Side-chain replacements in an antibody Fv directed at nematode cysteine-rich protein 1

The target was cysteine-rich protein 1 from Nematoda, or possibly one domain of it: MPNCPKCNKPVYFAERKVSMGKDWHASCLRCFNEPCGKVLTPGGHSEHNGLPYCNLCYRALFGPKGYGHGGTESHTFHGGKTG

The starting Fv, with its heavy (HC) and light (LC) chains each numbered sequentially, was: VH: QVQLPESGPRLVKPSETLSLTCSVSGESRSIASYFWTWIRQHPGKGLEWIGNIFGVNITEYSPSLKTRLTISIDTSKNQFYLRLNSATAADTAVYYCARISPIDEDSPRYSLVMDVWGQGTTVTVSS VL: DIVMTQSPLSLPVTPGEPASISCRSSQSLVSTNGNNLLDWYLQKPGQSPQLLIYLASIRFSGVPDRFSGSGSGTYFTLKISRVEAEDVGVYYCMQGFEGPLTFGQGTKVEIK

Co-folded model of the target and the binder:
């Protein structure tokens, strides 16, 4: 039985969301921009370095305009850390 | 209103491939965003899960059928398919397709359920 | 594989009377979230199955409140408080805990 990538605990058939080729608990498939933490729908979110992001956070952090403004506020909102 | 008509030959000869199509109509979301499943029911018997597909290639098969079974999907046609090789009389059944959908998606009561079923198609494997 | 066992397999009823169907699983169906991953389906004569109850006790949309589900772990019950003629058919429990998904043998409810 596969383990959830976020919490590393088993995901049971009827409780799973499938995204990025892995099984997630519904409450664990969230935007990895920590201040956001929005629950995500499979197929309705972005991915960066194997981690899920809501589309708004993805564009702000990793889009063309996001890279142009990656100062202290980018570190604050993004956390500067990939999860 | 989502509907799932099954289609395919009603009579299949032993050793040939049983092939069925489930056509998805009335679905507002991409069909790649649900699990799609095949269930069969032998004459006078109960329900047996055959397998399912999610997305374009994530498949799960009943262990008893796995070596003969292929489930596939064509998202451009809104169809998914069952192929069961080397058919025998034991494969005679009514075959159903069904949608597996999330309920209460943002809730502790989140669950995947088979919420929409096709009408079923009878397949007989006989000489 | 998880084996699902229903009792009784045949249940003749008088309209207006209650009915009760049990379902036992060969292992616990309780997830780490505390949910019981068991669903109930009804197959009316000549029709495809339809969902009645999910997570052991939650009625699916449009299902009359005379249907109720209960139980936890390995033992589950579907009750019909007052059977109506439209309730005849075969009732199946199904486990959503792990693949392969497995059904009980079915309980045929009919008017006597």
């Amino acid at each position: 039985m596969p383990n959830c990538p976020k919490c590393n605990k088993p995901v049971y058939f009827a409780e799973r969301k499938v995204s990025m080729g892995k099984d997630w608990h519904a409450s664990c498939l969230r935007c990895f921009n920590e201040p956001c933490g929005k629950v995500l729908t499979p197929g309705g979110h972005s991915e960066h370095n194997g981690l899920p992001y809501c589309n708004l956070c993805y564009r702000a952090l990793f889009g063309p305009k996001g890279y142009g403004h990656g100062g202290t506020e980018s570190h604050t909102f993004h956390g500067g850390k990939t999860g | 209103q989502v509907q799932l008509p099954e289609s395919g030959p009603r009579l299949v000869k032993p050793s040939e491939t049983l092939s069925l199509t489930c056509s998805v109509s009335g679905e507002s979301r991409s069909i790649a965003s649900y699990f799609w499943t095949w269930i069969r029911q032998h004459p006078g018997k109960g329900l047996e899960w055959i397998g399912n597909i999610f997305g374009v290639n994530i498949t799960e098969y009943s262990p008893s059928l796995k070596t003969r079974l292929t489930i596939s999907i064509d998202t451009s046609k809104n169809q998914f398919y069952l192929r069961l090789n080397s058919a025998t009389a034991a494969d005679t059944a009514v075959y159903y397709c069904a949608r597996i959908s999330p309920i209460d998606e943002d809730s502790p009561r989140y669950s995947l359920v088979m919420d929409v079923w096709g009408q079923g198609t009878t397949v007989t494997v006989s000489s | 594989d998880i084996v699902m066992t229903q009792s009784p397999l045949s249940l003749p009823v008088t309209p207006g009377e209650p009915a009760s169907i049990s379902c036992r699983s060969s292992q616990s169906l309780v997830s780490t979230n505390g949910n019981n991953l068991l669903d109930w389906y009804l197959q009316k004569p000549g029709q495809s199955p339809q969902l009645l109850i999910y997570l052991a006790s939650i009625r699916f949309s449009g299902v009359p409140d005379r249907f109720s589900g209960s139980g936890s772990g390995t033992y589950f019950t579907l009750k019909i408080s007052r059977v109506e003629a439209e309730d005849v058919g075969v009732y199946y429990c199904m486990q959503g805990f792990e693949g392969p998904l497995t059904f009980g043998q079915g309980t045929k409810v009919e008017i006597k």

All structures and outcomes were computational predictions, and none was tested by experiment.

Trial 1. HC Phe54→Tyr added a hydroxyl to a CDR-H2 ring that rested against target Val18. The variant ranked lower than the starting design, which remained the working design. Its position on the target could not be modelled reliably, so no particular contact explained the loss.

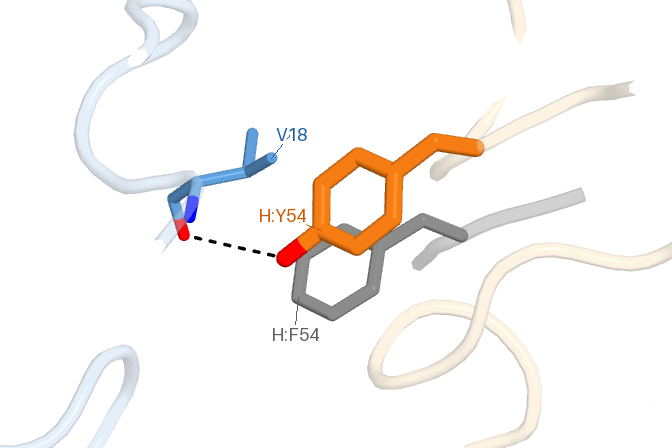
HC Phe54→Tyr beside target Val18, with the old side chain in gray, the new one in orange and the target in blue. Only one of the repeated predictions is pictured each time, with dashes for its possible hydrogen bonds; the text counts only contacts that most of the models share.

Trial 2. In CDR-L1, LC Ser31→Asp replaced a serine that touched target Tyr12 and hydrogen-bonded to target Glu15. Predicted affinity decreased sharply, and no dependable binding mode emerged. Putting a carboxylate in place of a hydrogen-bond donor probably turned an attraction to the glutamate into a repulsion.

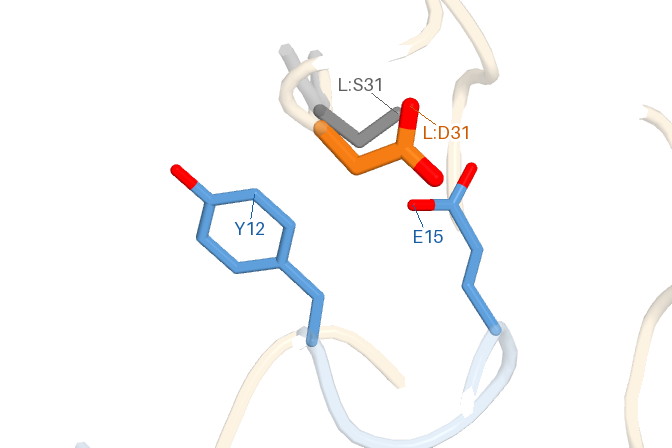
LC Ser31→Asp, superimposed on the earlier design's pose, with target Tyr12 and Glu15.

Trial 3. HC Ser101→Gly removed a CDR-H3 side chain that made no consistent contact with the target. The ranking was essentially unchanged, and the serine was retained. Glycine made no lasting contact either, suggesting that this side chain mattered little to recognition.

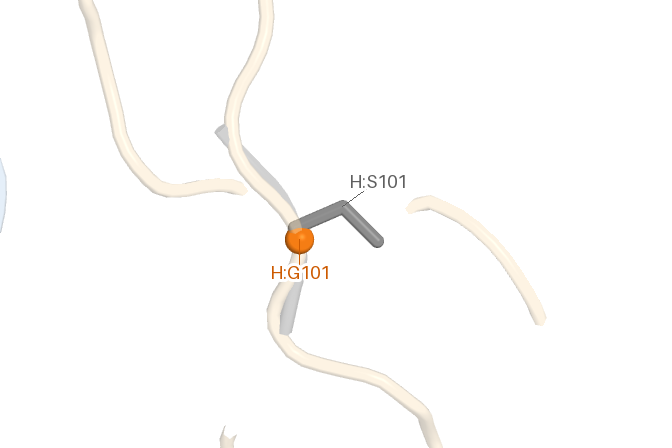
HC Ser101→Gly, with the old binder laid onto the new pose and no target residue near enough to draw.

Trial 4. HC Leu112→His, LC Asn33→Ala and LC Gly96→Asp were made together. The leucine and glycine both formed main-chain hydrogen bonds with target Ala14, against which the leucine also packed, while the asparagine touched and hydrogen-bonded to target Glu15. The variant was predicted to bind far worse, and its placement was uncertain. Polar groups crowded around Ala14 and the loss of a donor to Glu15 were both plausible causes, but could not be separated.

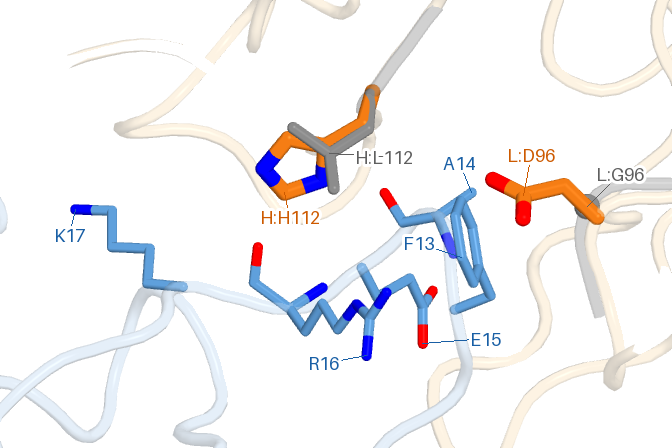
HC Leu112→His and LC Gly96→Asp, superimposed on the earlier pose, with target Phe13 through Lys17.

Trial 5. This trial combined HC Phe35→Trp, HC Arg109→Leu and LC Gly99→Ile. Of the old residues, only the CDR-H1 phenylalanine steadily engaged the target, at Arg16 and Val18. The combination ranked higher and became the working design. HC Trp35 kept both contacts, LC Ile99 reached target Phe13, and LC Leu37 gained contact with target Ala14, while HC Leu109 found no steady partner. Added nonpolar packing may have helped, although no single replacement could be credited.

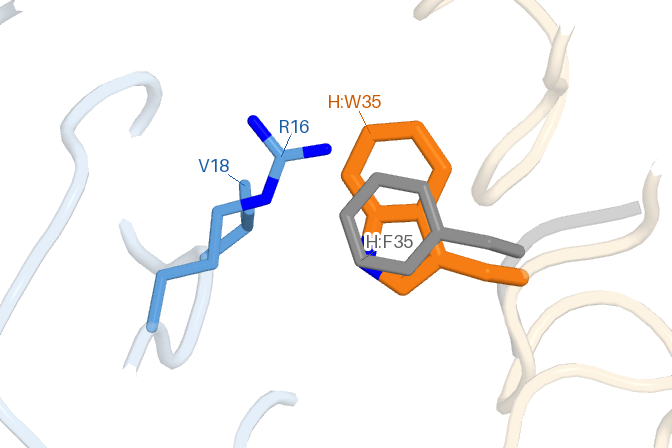
HC Phe35→Trp with target Arg16 and Val18.

Trial 6. HC Phe54→Tyr was tried on the new background, where the phenylalanine still lay against target Val18. Predicted affinity increased, and the replacement was carried forward. Tyrosine preserved the Val18 contact, while LC Thr32 lost its contact with target Tyr12, and neither observation explained the gain. The contrast with trial 1 suggested that the hydroxyl's effect depended on the rest of the binder, perhaps on HC Trp35, which touched the same valine.

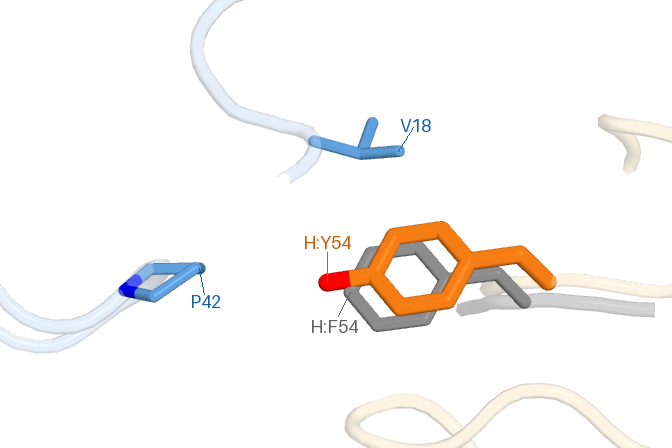
HC Phe54→Tyr with target Val18 and Pro42.

Trial 7. LC Leu101→Val shortened a CDR-L3 side chain that packed against target Phe13. This variant ranked lower and was set aside. Valine still reached the ring, but contacts between HC Ile100 and target Phe13 and between LC Leu37 and target Ala14 disappeared. The smaller residue apparently loosened a hydrophobic cluster shared by the two chains.

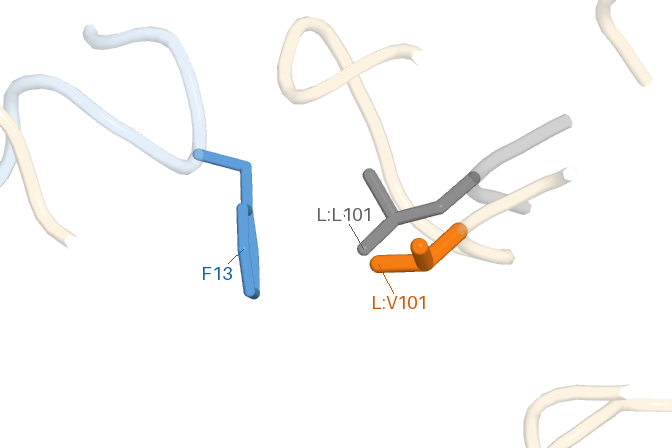
LC Leu101→Val with target Phe13.

Trial 8. HC Tyr110→Phe removed the hydroxyl from a CDR-H3 residue that lay across target Glu15, Arg16, Lys17 and Ala26 and hydrogen-bonded to the Arg16 backbone. The result was predicted to bind worse than the working design. The ring kept its packing, and HC Leu112 gained contact with target Phe13, but the hydrogen bond was gone, which most likely accounted for the decline.

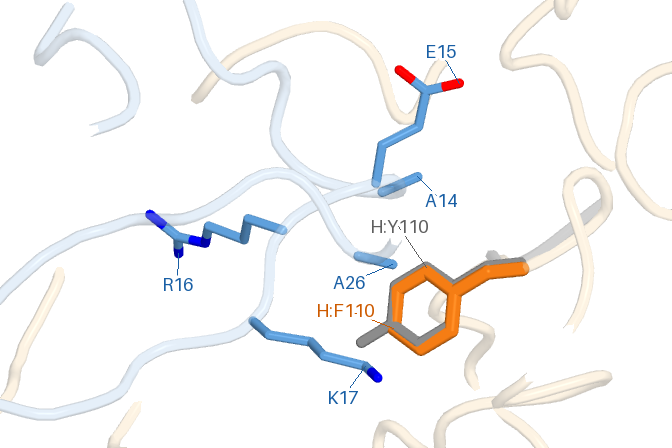
HC Tyr110→Phe with target Ala14 through Lys17 and Ala26.

Trial 9. LC Ser31→Asp was paired with LC Phe97→Val. Both old residues touched target Tyr12; the serine also bonded to target Glu15, and the phenylalanine shared a main-chain hydrogen bond with target Phe13. Predicted affinity decreased. LC Val97 kept its predecessor's interactions, whereas LC Asp31 placed a negative charge beside Glu15, from which LC Asn33 disengaged. LC Leu37 also left Tyr12. Repulsion again seemed likely, and new contacts elsewhere, including a hydrogen bond from LC Thr32 to target His25, did not compensate. The valine's share remained unknown.

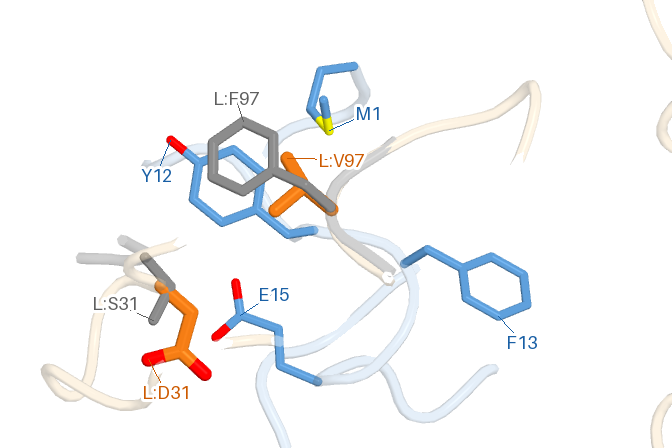
LC Phe97→Val and LC Ser31→Asp with target Met1, Tyr12, Phe13 and Glu15.

Trial 10. HC Glu60→Asp shortened the salt-bridge partner of target Arg16, and LC Leu101→Arg replaced a leucine lying against target Phe13. The pair ranked about level with the working design and was not adopted. Aspartate maintained the salt bridge, and Phe13 was met by the new arginine as well as HC Trp35 and HC Asn52, although LC Asn33 lost its packing against target Glu15. Arginine's long aliphatic stem may have stood in for leucine better than valine had, but offsetting effects were also possible.

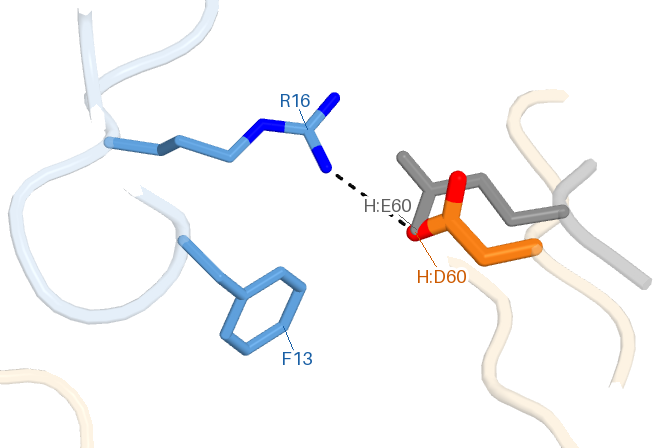
HC Glu60→Asp with target Phe13 and Arg16.

Trial 11. HC Pro108→Glu altered a CDR-H3 position with no persistent target contact. The variant was predicted to bind better and became the working design. Glutamate likewise had no steady partner. Elsewhere, HC Leu112 gained contact with target Phe13, while LC Asn33 and LC Leu37 lost interactions with target Glu15. These shifts did not clearly explain the gain; removing the proline may have let the loop settle differently.

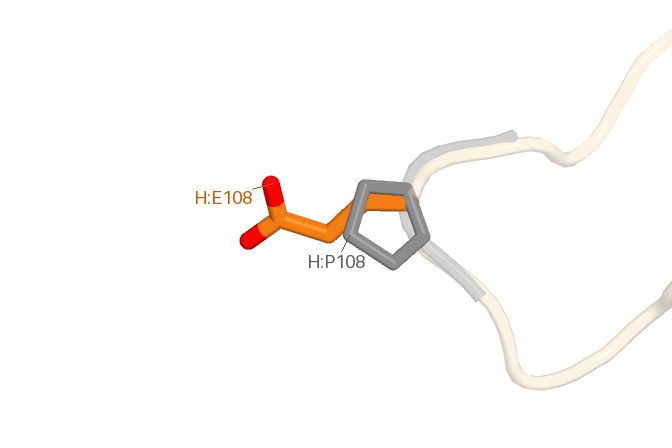
HC Pro108→Glu, with no target residue near enough to draw.

Trial 12. HC Ser111→Asn, HC Leu112→Tyr and LC Glu98→Tyr came together. The serine only grazed target Ala14, and the glutamate target Met1 and Phe13, but the leucine packed against Phe13 and Ala14 and bonded to the latter's backbone. The variant ranked far lower, with no reliably placed complex. As in trial 4, HC Leu112 had given way to a ring, hinting at limited room there, though neither trial isolated that position.

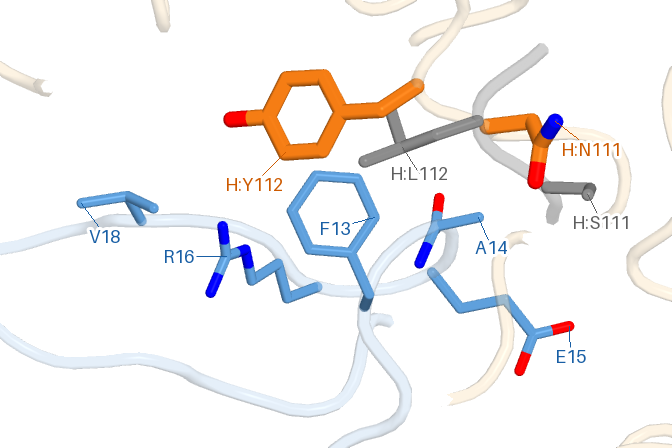
HC Leu112→Tyr and HC Ser111→Asn with target Phe13 through Arg16 and Val18.

Trial 13. HC Tyr54→Phe, HC Tyr110→Phe and LC Thr32→Ser changed residues that touched, respectively, target Val18, the target patch around Arg16, and target Lys9. A large decrease in predicted affinity followed. Both rings kept their packing and LC Ser32 hydrogen-bonded to target His25, but the bond to the Arg16 backbone vanished, as did a backbone hydrogen bond between HC Glu105 and target Lys17. Trials 6 and 8 had favored each hydroxyl separately, so their joint removal probably explained much of the loss.

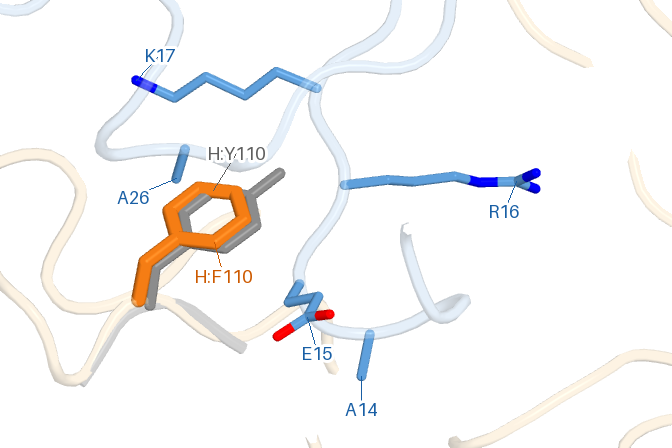
HC Tyr110→Phe with target Ala14 through Lys17 and Ala26.

Trial 14. HC Ile100→Val trimmed one carbon from a CDR-H3 side chain that met target Phe13. The variant ranked lower. Valine no longer held contact with the target, and HC Leu112 also lost Phe13, although LC Asn33 and LC Leu37 regained their interactions with target Glu15. Read alongside trial 11, this suggested that enclosing Phe13 was worth more than those Glu15 contacts.

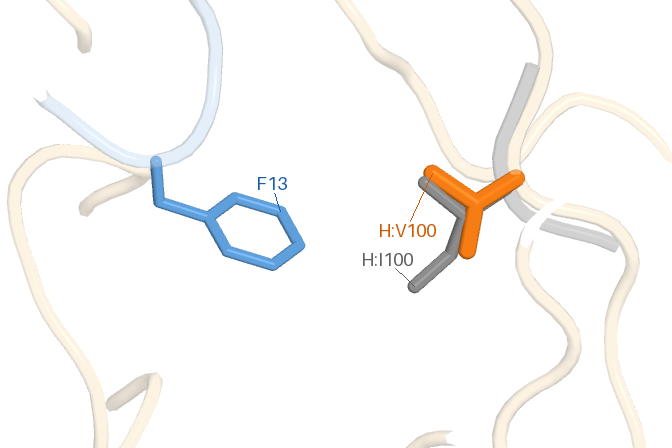
HC Ile100→Val with target Phe13.

Trial 15. The replacements were HC Glu60→Arg, LC Ser31→Tyr and LC Asn33→Gly. The glutamate had paired with target Arg16, the serine had touched target Tyr12 and bonded to target Glu15, and the asparagine had only brushed Glu15. Binding was predicted to be much worse, and the arrangement of the complex was uncertain. Setting one arginine opposite another was a likely penalty, possibly compounded by a bulky ring in the serine's place.

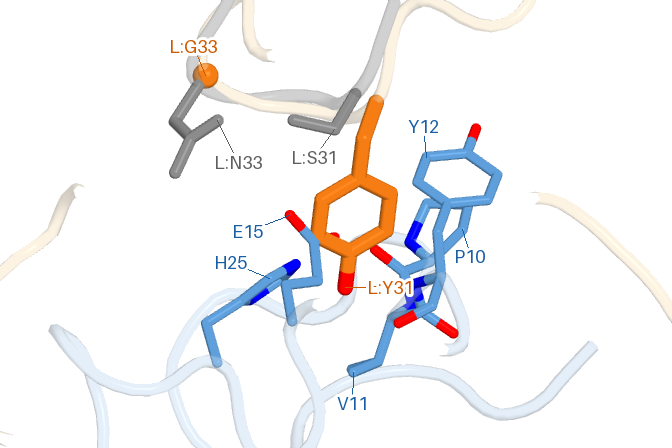
LC Ser31→Tyr and LC Asn33→Gly, superimposed on the earlier pose, with target Pro10 through Tyr12, Glu15 and His25.

Trial 16. HC Ile58→Tyr and LC Leu37→Tyr replaced an isoleucine in marginal contact with target Val18 and a leucine lying against target Tyr12 and Ala14. Predicted affinity increased, and both entered the working design. HC Tyr58 packed against target Val18 and Asp23 and hydrogen-bonded to the aspartate, while LC Tyr37 covered Ala14 and target Glu15. Extending the interface across the target's strands was a plausible benefit, though the two tyrosines were not tested separately.

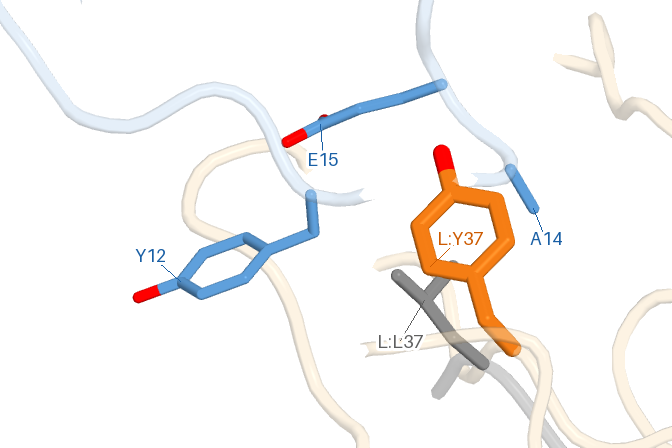
LC Leu37→Tyr with target Tyr12, Ala14 and Glu15.

Trial 17. LC Ser31→Thr and LC Gly96→Val enlarged two small residues, the first hydrogen-bonded to target Glu15 and the second to the backbone of target Ala14. Predicted affinity hardly moved, and neither was kept. Threonine exchanged the Glu15 bond for packing against target Tyr12, while valine preserved the main-chain bond and added contact with Ala14. Glycine therefore seemed dispensable here, although a gain at one site might have masked a loss at the other.

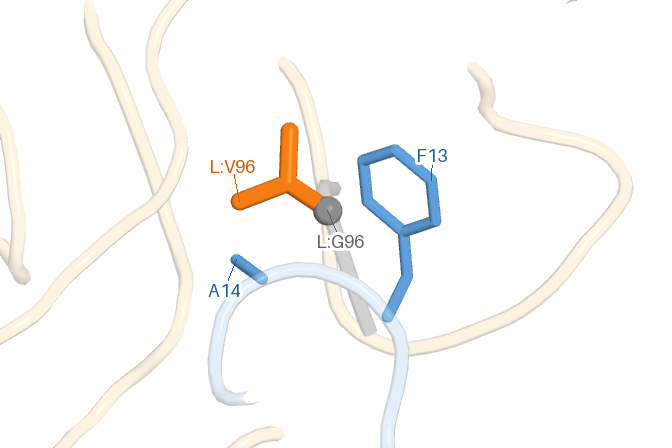
LC Gly96→Val with target Phe13 and Ala14.

Trial 18. HC Asn52→Leu and HC Asp106→His changed residues that only skimmed the target, the former at Phe13 and the latter at Val39 and Thr41. The pair ranked lower than the working design. Leucine packed against Phe13, histidine against Thr41, and HC Glu108 formed a salt bridge with target Arg30. However, HC Tyr58 lost its hold on target Val18 and Asp23, which may have outweighed these additions.

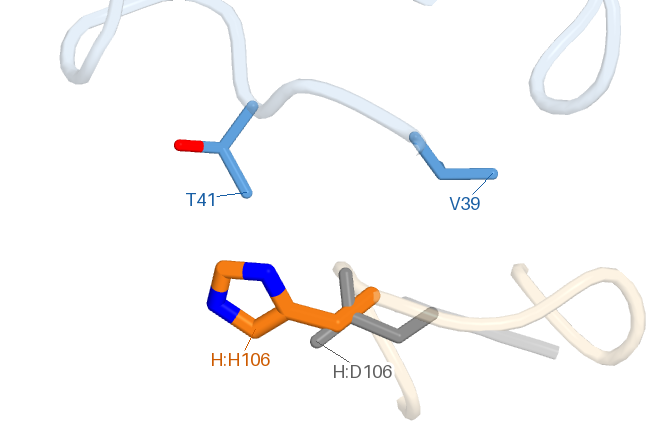
HC Asp106→His with target Val39 and Thr41.

The best design overall was that of trial 16, which ranked far higher than the start and had a confidently predicted interface. It carried HC Phe35→Trp, Phe54→Tyr, Ile58→Tyr, Pro108→Glu and Arg109→Leu, together with LC Leu37→Tyr and Gly99→Ile.

Its sequence was: VH: QVQLPESGPRLVKPSETLSLTCSVSGESRSIASYWWTWIRQHPGKGLEWIGNIYGVNYTEYSPSLKTRLTISIDTSKNQFYLRLNSATAADTAVYYCARISPIDEDSELYSLVMDVWGQGTTVTVSS VL: DIVMTQSPLSLPVTPGEPASISCRSSQSLVSTNGNNYLDWYLQKPGQSPQLLIYLASIRFSGVPDRFSGSGSGTYFTLKISRVEAEDVGVYYCMQGFEIPLTFGQGTKVEIK

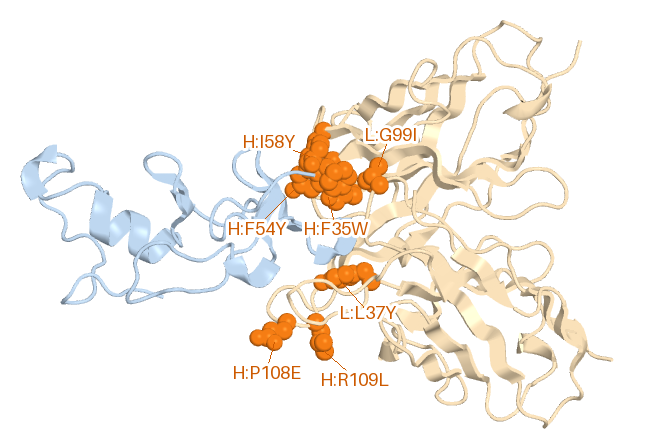
The final complex, with the target in pale blue, the binder in pale orange and the side chains that differ from the start as orange spheres.

Taken together, the predictions favored a binder that gripped the target from Tyr12 to Val18. Target Phe13 was best served by side chains long enough to enclose it, namely HC Ile100, HC Leu112 and LC Leu101, joined in the final model by HC Trp35. Main-chain hydrogen bonds from HC Leu112 and LC Gly96 to target Ala14, and from LC Phe97 to Phe13, held this segment in register. Target Glu15 suited small neutral donors such as LC Ser31 and Asn33, with LC Tyr37 packed alongside. Target Arg16 suited an acidic residue at HC position 60 and a tyrosine at HC position 110, whose hydroxyl reached its backbone. Around target Val18, the preferred set was aromatic: HC Trp35, Tyr54 and Tyr58, the last also bonding to target Asp23.

The predictions disfavored a negative charge beside Glu15, shorter side chains at HC position 100 or LC position 101, and loss of the HC Tyr110 hydroxyl. Less directly, since the evidence came from combined replacements, they argued against a positive charge facing Arg16 or a ring at HC position 112. They also rewarded attention to context: glutamate was preferred to proline at HC position 108 without a steady contact of its own, and tyrosine was favored at HC position 54 only after other positions had changed.